A phenylalanine on a β-strand, flanked by a glycine and an aspartate, marked the site on the target, a DUF1330 domain-containing protein from Pseudoalteromonas. The binder was a nanobody. All structures and binding changes here were computed by a model that judged predicted interfaces, and none was measured.

Target: MYEMLVAMEIHNSERYAKYREAMKPILRQYGGGFSNDFHIAETLLTEGQCQANRLFTIYFPDQASMESFFSDAEYVEVKARYFEDSVSGFDILASYTR

Starting nanobody: QWQLVESGGGLVQAGGSLRLSCTASGFGVVINDGGWYRQTAGNEREWVAWINDGLVTVYADSVKGRFTISRDNAKNTVYLQMNSLKPEDTAVYYCAAWLRRRGSMRGDSYWGQGTPVTVSS

Backbone model:
């Protein structure tokens, strides 16, 4: 499994929820999913640019599947509709094979 | 620091055309992916068009076939060619993009100040 640990600053929770709802079926088509998903109560220290309030791990069978998912036209439309006007920034804190 | 600047808006008659430009400026900036949103008074912004970091372009149903999004990476610019304009296309058009430093996987969302487009009947 190829997995990424992501910290994210969400400024519109309702729109972001619609993003997750729409992207999950597409994510499953590429063999991906979420293994952890947390609300961050408080950021005490970050070297990133955003004040993250969400922390999650997203996985794929391999890195090629991850790249294909993010380039999928249906996913790109979901991102444009729901992600871009709900998320201020994110940091990929780690990526690894497990 | 980094910013997005829209240009190309204005007044045009129905059936006319306009080309919007959105340029990222600042040292080391790269547009990863970007697009256009529009807003009328009292309403939420609506998505118009988006282009990813490759060749994938996507459009809202209301503009499909009339609008074309493109990019020029050498100029750090995303364009929206708007053809066959209708009065209902009247809005403030906002450029949005995911900006990053060249060679980095980190990025932040940026929004322009908006450029007004008025389509008269």
């Amino acid at each position: 499994m190829y997995e990424m640990l992501v910290a994210m600053e969400i400024h519109n929770s309702e729109r972001y929820a619609k993003y997750r709802e729409a992207m999950k079926p597409i994510l499953r088509q590429y063999g991906g999913g979420f293994s952890n998903d947390f609300h961050i109560a408080e950021t005490l220290l970050t070297e990133g640019q955003c004040q993250a309030n969400r922390l999650f791990t997203i996985y794929f069978p391999d890195q090629a599947s991850m790249e294909s998912f993010f380039s999928d036209a249906e996913y790109v439309e979901v991102k444009a509709r729901y992600f871009e006007d709900s998320v201020s920034g994110f940091d990929i804190l780690a990526s690894y094979t497990r | 620091q980094w910013q997005l600047v829209e240009s190309g808006g204005g007044l045009v008659q129905a059936g006319g055309s306009l080309r919007l430009s959105c340029t990222a400026s600042g040292f080391g900036v790269v547009i990863n992916d970007g697009g256009w949103y529009r807003q009328t008074a009292g309403n939420e912004r609506e998505w118009v068009a988006w282009i990813n970091d490759g060749l994938v372009t996507v459009y809202a149903d209301s503009v499909k076939g009339r609008f074309t999004i493109s990019r020029d990476n050498a100029k750090n610019t995303v364009y929206l060619q708007m053809n066959s304009l209708k009065p209902e296309d009247t809005a403030v058009y906002y450029c949005a993009a995911w900006l990053r430093r060249r060679g980095s996987m980190r990025g932040d969302s940026y929004w322009g100040q908006g450029t007004p487009v008025t389509v008269s009947s």

Numbering ran sequentially along each chain, without an antibody scheme. The starting design served as the first lead.

## Step 1: D108S/S109Y

D108S/S109Y in CDR3 gave a predicted loss. Ser109 had shared a backbone hydrogen bond with target Ser88, whereas Tyr109 rested against target Glu84, and the framework lost its contacts with target Asp85. Position 108 only grazed the target in either form.

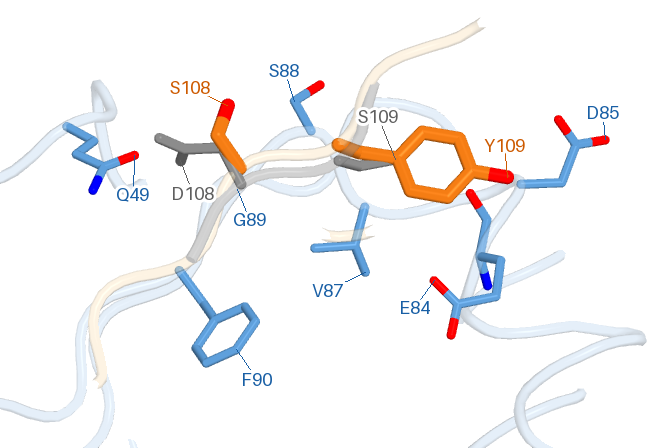
D108S/S109Y near target Gln49, Glu84 and Ser88, with old side chains gray, new ones orange and target residues blue. In every panel, a dashed line is a polar contact in that particular model; only those that persist from model to model count as bonds in the text.

## Step 2: D33W/W50R

D33W/W50R was expected to hurt badly. Asp33 in CDR1 had formed a salt bridge with target Lys79, and Trp50 in CDR2 had covered target Ala80 and Glu84. The variant could not be placed reliably, so its contacts were unknown.

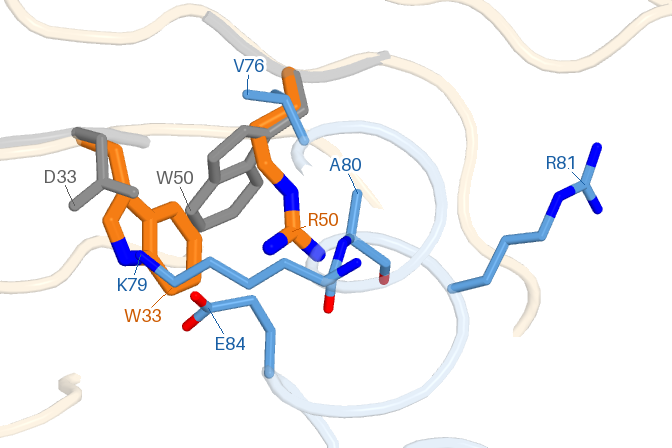
D33W/W50R laid onto the lead's pose, beside target Lys79, Ala80 and Glu84.

## Step 3: S109Y

Alone, S109Y produced a predicted loss. The tyrosine reached target Phe83 and Phe90 and hydrogen-bonded to Glu84, but gave up the backbone bond to Ser88. That strand pairing was probably worth more than the added ring contacts, which could also account for step 1.

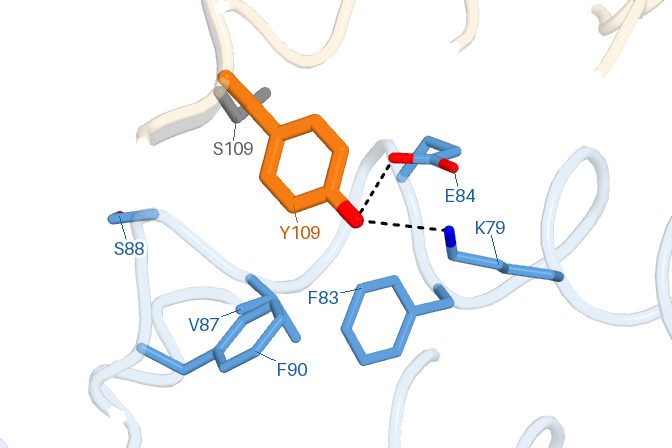
S109Y among target Phe83, Glu84, Ser88 and Phe90.

## Step 4: D33N/W50F

A large predicted loss followed D33N/W50F. These conservative mutations removed the charge facing target Lys79 and shrank the ring over target Ala80. No dependable pose emerged to show which mattered more.

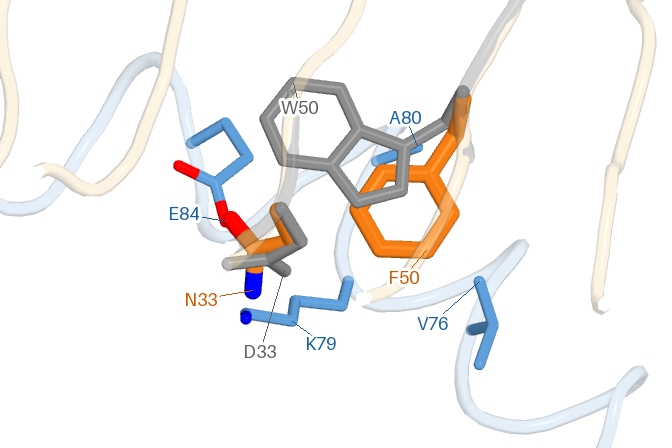
D33N/W50F laid onto the lead's pose, near target Lys79, Ala80 and Glu84.

## Step 5: V58T/Y110N

V58T/Y110N was expected to hurt severely. Val58 in CDR2 had sat against target Val76 and Glu77, where a polar threonine may have fitted poorly. Tyr110 had no lasting target contact, though it might have supported CDR3. The variant's pose was too uncertain to check either idea.

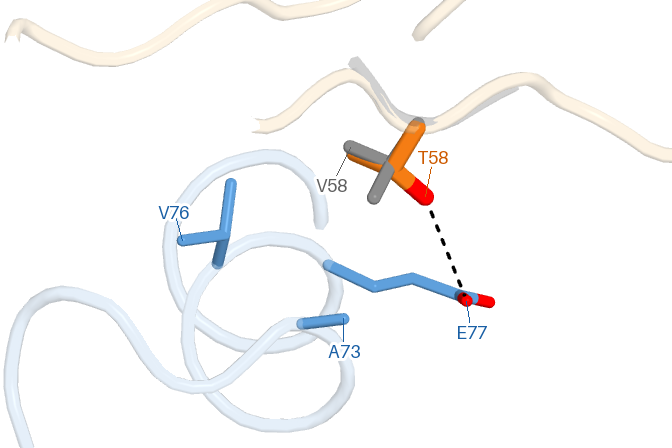
V58T beside target Ala73, Val76 and Glu77.

## Step 6: N52T/D108Y

N52T/D108Y brought a predicted gain and became the current lead. Thr52 in CDR2 touched target Val76, as asparagine had. Tyr108 lay against target Gln49 and hydrogen-bonded to it, where the shorter aspartate had hardly reached. The contacts pointed to position 108, but neither mutation was tested alone.

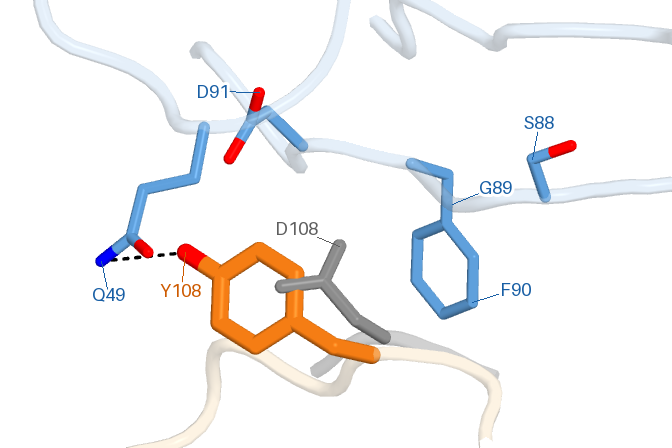
D108Y near target Gln49 and the strand from Ser88 to Asp91.

## Step 7: D33N/R106Y

Predicted binding was essentially unchanged by D33N/R106Y, and the current lead stayed. Two salt bridges disappeared, from Asp33 to target Lys79 and from Arg106 in CDR3 to target Asp91. Asn33 made no stable contact, and Tyr106 only brushed target Ile92. Relief of the repulsion between Asp33 and target Glu84 may have offset the cost.

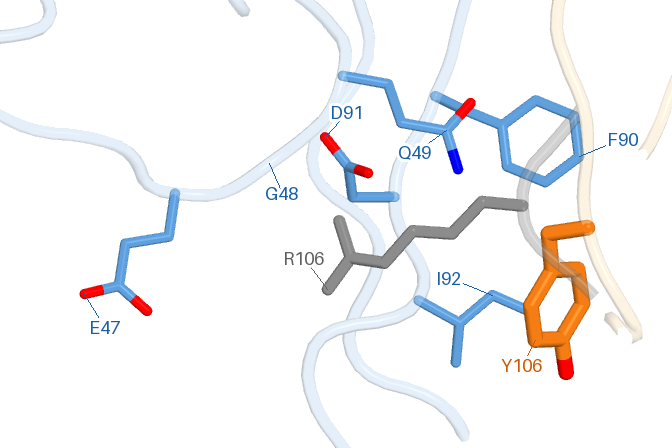
R106Y near target Glu47, Asp91 and Ile92.

## Step 8: V56T/Y108D

V56T/Y108D came out as a predicted loss. Thr56 in CDR2 kept target Ala73 but let go of Val76, and Asp108 lost the hydrogen bond and packing with target Gln49. The salt bridges to target Lys79 and Asp91 also went. This fitted a preference for a ring at 108, though Thr56 may have contributed.

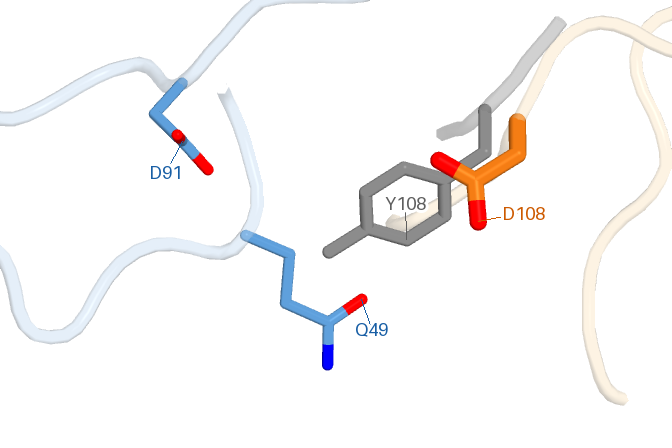
Y108D beside target Gln49 and Asp91.

## Step 9: S109N

S109N was predicted to be about neutral and was not kept. In the current lead, Ser109 simply rested on target Ser88. Asparagine added backbone pairing there, plus hydrogen bonds to the backbones of target Glu84 and Val87. These may only have repaid the cost of taking a polar amide out of water.

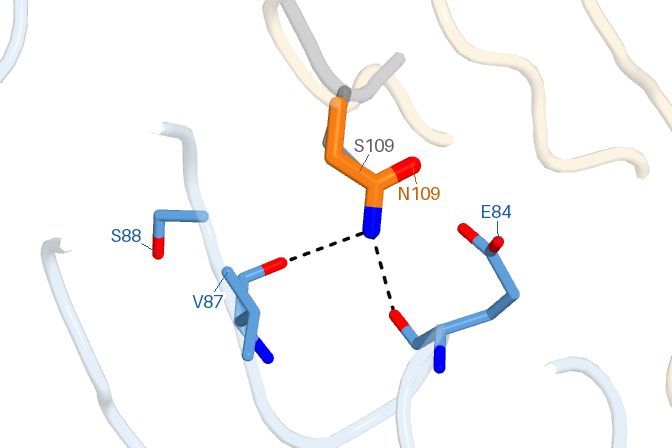
S109N with target Glu84, Val87 and Ser88.

## Step 10: Y108W

Y108W was expected to help, making it the current lead. Tryptophan stayed against target Gln49 without tyrosine's hydrogen bond. Framework Arg45 gained a backbone hydrogen bond to target Arg15, while Asp33 lost both its bridge to target Lys79 and its unfavorable proximity to Glu84. The broader ring may have covered Gln49 better, but these mixed changes did not clearly explain the gain.

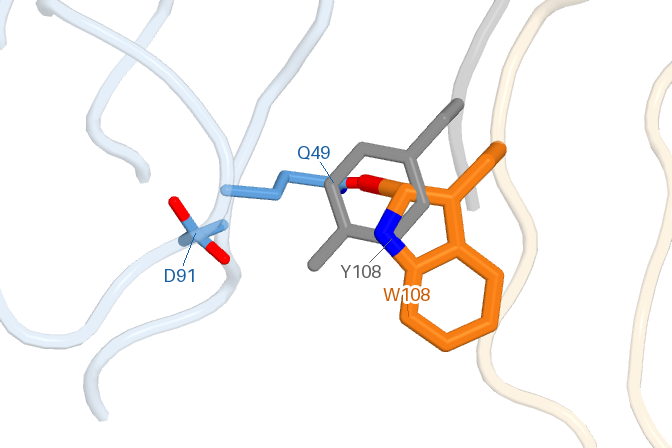
Y108W beside target Gln49 and Asp91.

## Step 11: M105R/W108Y

M105R/W108Y yielded a predicted gain and took over as the current lead. Met105 in CDR3 had made no consistent contact, whereas Arg105 lay along target Ile92, paired with its backbone and hydrogen-bonded to target Ser95. Tyr108 bonded to the backbone of target Gln49 and reached Cys50. The Asp33 salt bridge returned, while the framework's bridges to target Arg15 and Asp85 were lost.

This design differed from the step 6 lead only by M105R, so the advance over that design belonged to arginine. Its long chain and polar tip plausibly extended the loop's hold along the target strand.

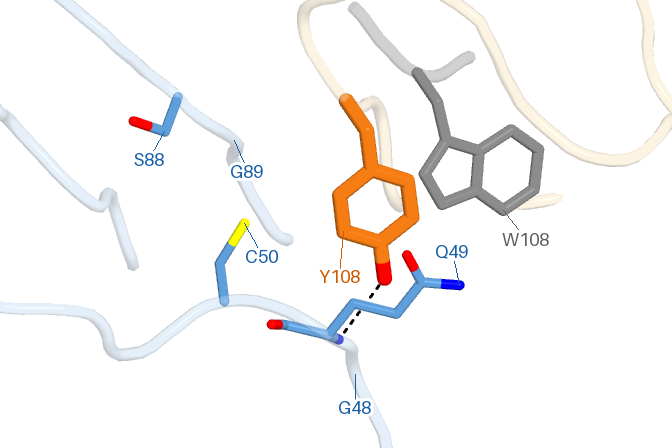
W108Y near target Gly48, Gln49 and Cys50.

## Step 12: R105M/G107D

For R105M/G107D, the predicted loss was large. Met105 still touched target Ile92 but lacked the hydrogen bonds to Ile92 and Ser95. Asp107 preserved glycine's backbone bond to target Phe90 and added packing there. Losing arginine probably explained part of the result, and a carboxylate against a nonpolar residue may have added to it.

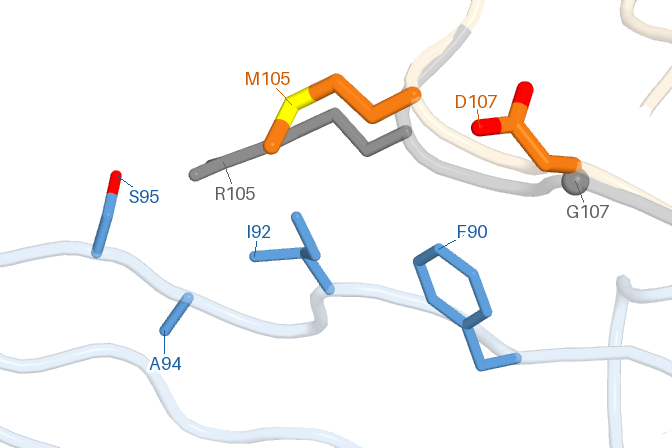
R105M/G107D along target Phe90, Ile92, Ala94 and Ser95.

## Step 13: V56Y/R106Y

V56Y/R106Y was expected to hurt greatly. Tyr56 traded target Ser71 for Val76. Arg106 had bridged target Glu47 and Asp91, but Tyr106 lay on Ile92, and Arg105 lost its hold on that residue. R106Y had been tolerated alongside D33N in step 7, so any cost may have depended on the newer Glu47 bridge and Arg105 contacts. The bulk of Tyr56 was another possible cause.

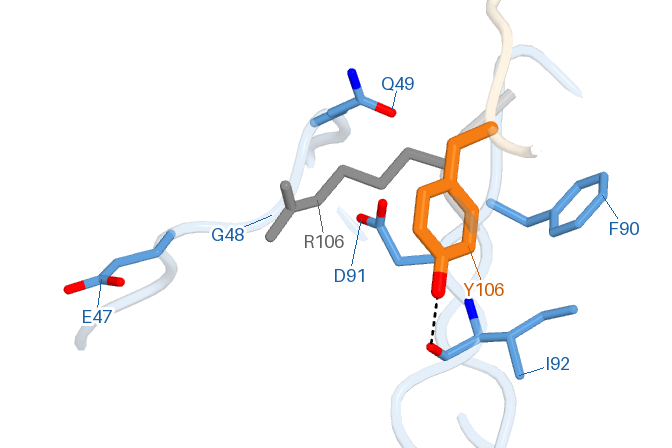
R106Y among target Glu47, Gly48, Asp91 and Ile92.

## Step 14: W50L/G107R

W50L/G107R registered a predicted loss. Leu50 retained target Ala80 and Glu84 but fell short of Val76, which tryptophan had covered. Arg107 kept the backbone bond to target Phe90 and leaned on that residue. Either thinner coverage of the helix or a side chain in place of the flexible glycine could have been responsible.

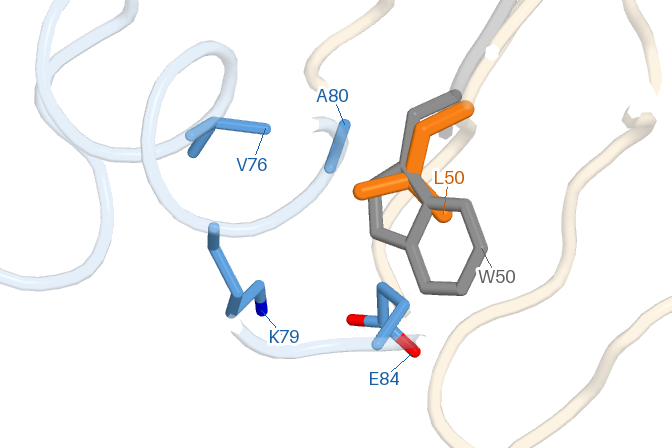
W50L facing target Val76, Lys79, Ala80 and Glu84.

## Step 15: V58Y/R106Y

A steep predicted loss came with V58Y/R106Y. Tyr58 lacked valine's contact with target Glu77, and binder Thr52 and Val56 lost helix contacts, suggesting crowding. Tyr106 made no lasting contact to replace arginine's salt bridges. The two effects could not be separated.

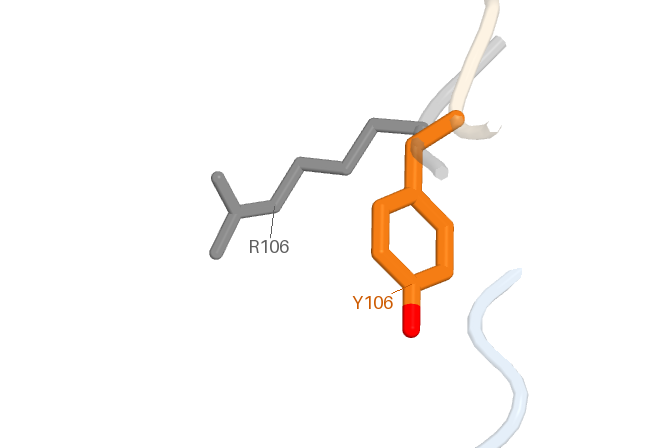
R106Y with the old binder laid onto the new pose and no target residue near enough to draw.

## Step 16: W98R/Y108F

W98R/Y108F was expected to hurt heavily. Trp98 in CDR3 had nestled among target Phe83, Glu84 and the stretch from Val87 to Phe90, while Arg98 kept only Phe90. The pose changed, and Phe108, lacking a hydroxyl, left target Gln49 for Glu47, Gly48 and Asp91. A charge in that largely nonpolar patch was a likely cause, though it was not isolated.

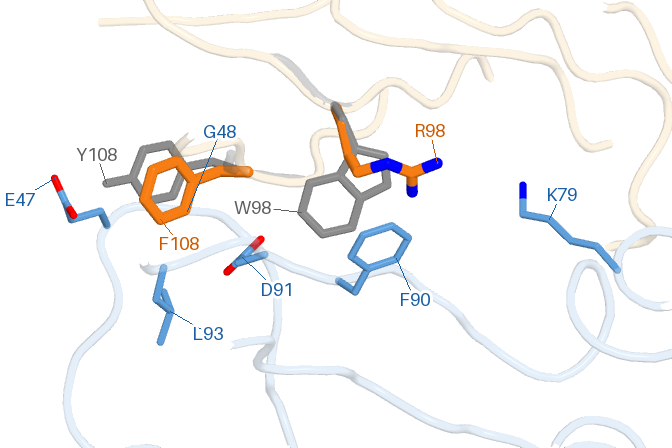
W98R/Y108F with the old binder laid onto the new pose, near target Glu47, Gly48, Phe90 and Asp91.

## The resulting design

The step 11 design was the best overall, carrying N52T/M105R/D108Y for a large predicted gain over the start.

Final nanobody: QWQLVESGGGLVQAGGSLRLSCTASGFGVVINDGGWYRQTAGNEREWVAWITDGLVTVYADSVKGRFTISRDNAKNTVYLQMNSLKPEDTAVYYCAAWLRRRGSRRGYSYWGQGTPVTVSS

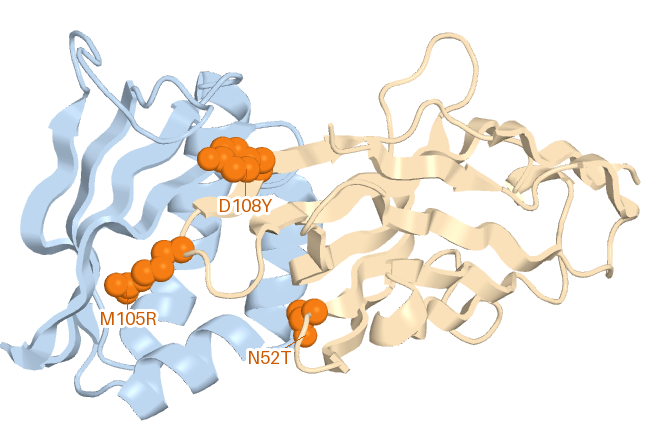
The whole final complex, with the target pale blue, the binder pale orange and the N52T/M105R/D108Y side chains as orange spheres.

## What the target wanted

The predictions favored a CDR3 whose backbone paired with target Ser88, Phe90 and Ile92 through binder positions 109, 107 and 105. The clearest side-chain preferences were arginine at 105, tyrosine or tryptophan at 108 against target Gln49, and serine or asparagine at 109.

Paired mutations gave less direct support for keeping Trp98 by target Phe83 and Phe90, glycine at 107, and Arg106 where it could reach both target Glu47 and Asp91. Against the target helix, they favored a broad Trp50 and compact, nonpolar valines at 56 and 58.

The predictions argued against tyrosine at 109 and, with the same caution about pairs, against charge at 98 or 107, aspartate at 108, replacing Trp50, and polar or bulky residues at 56 and 58. Extra hydrogen bonds alone did not ensure a predicted gain.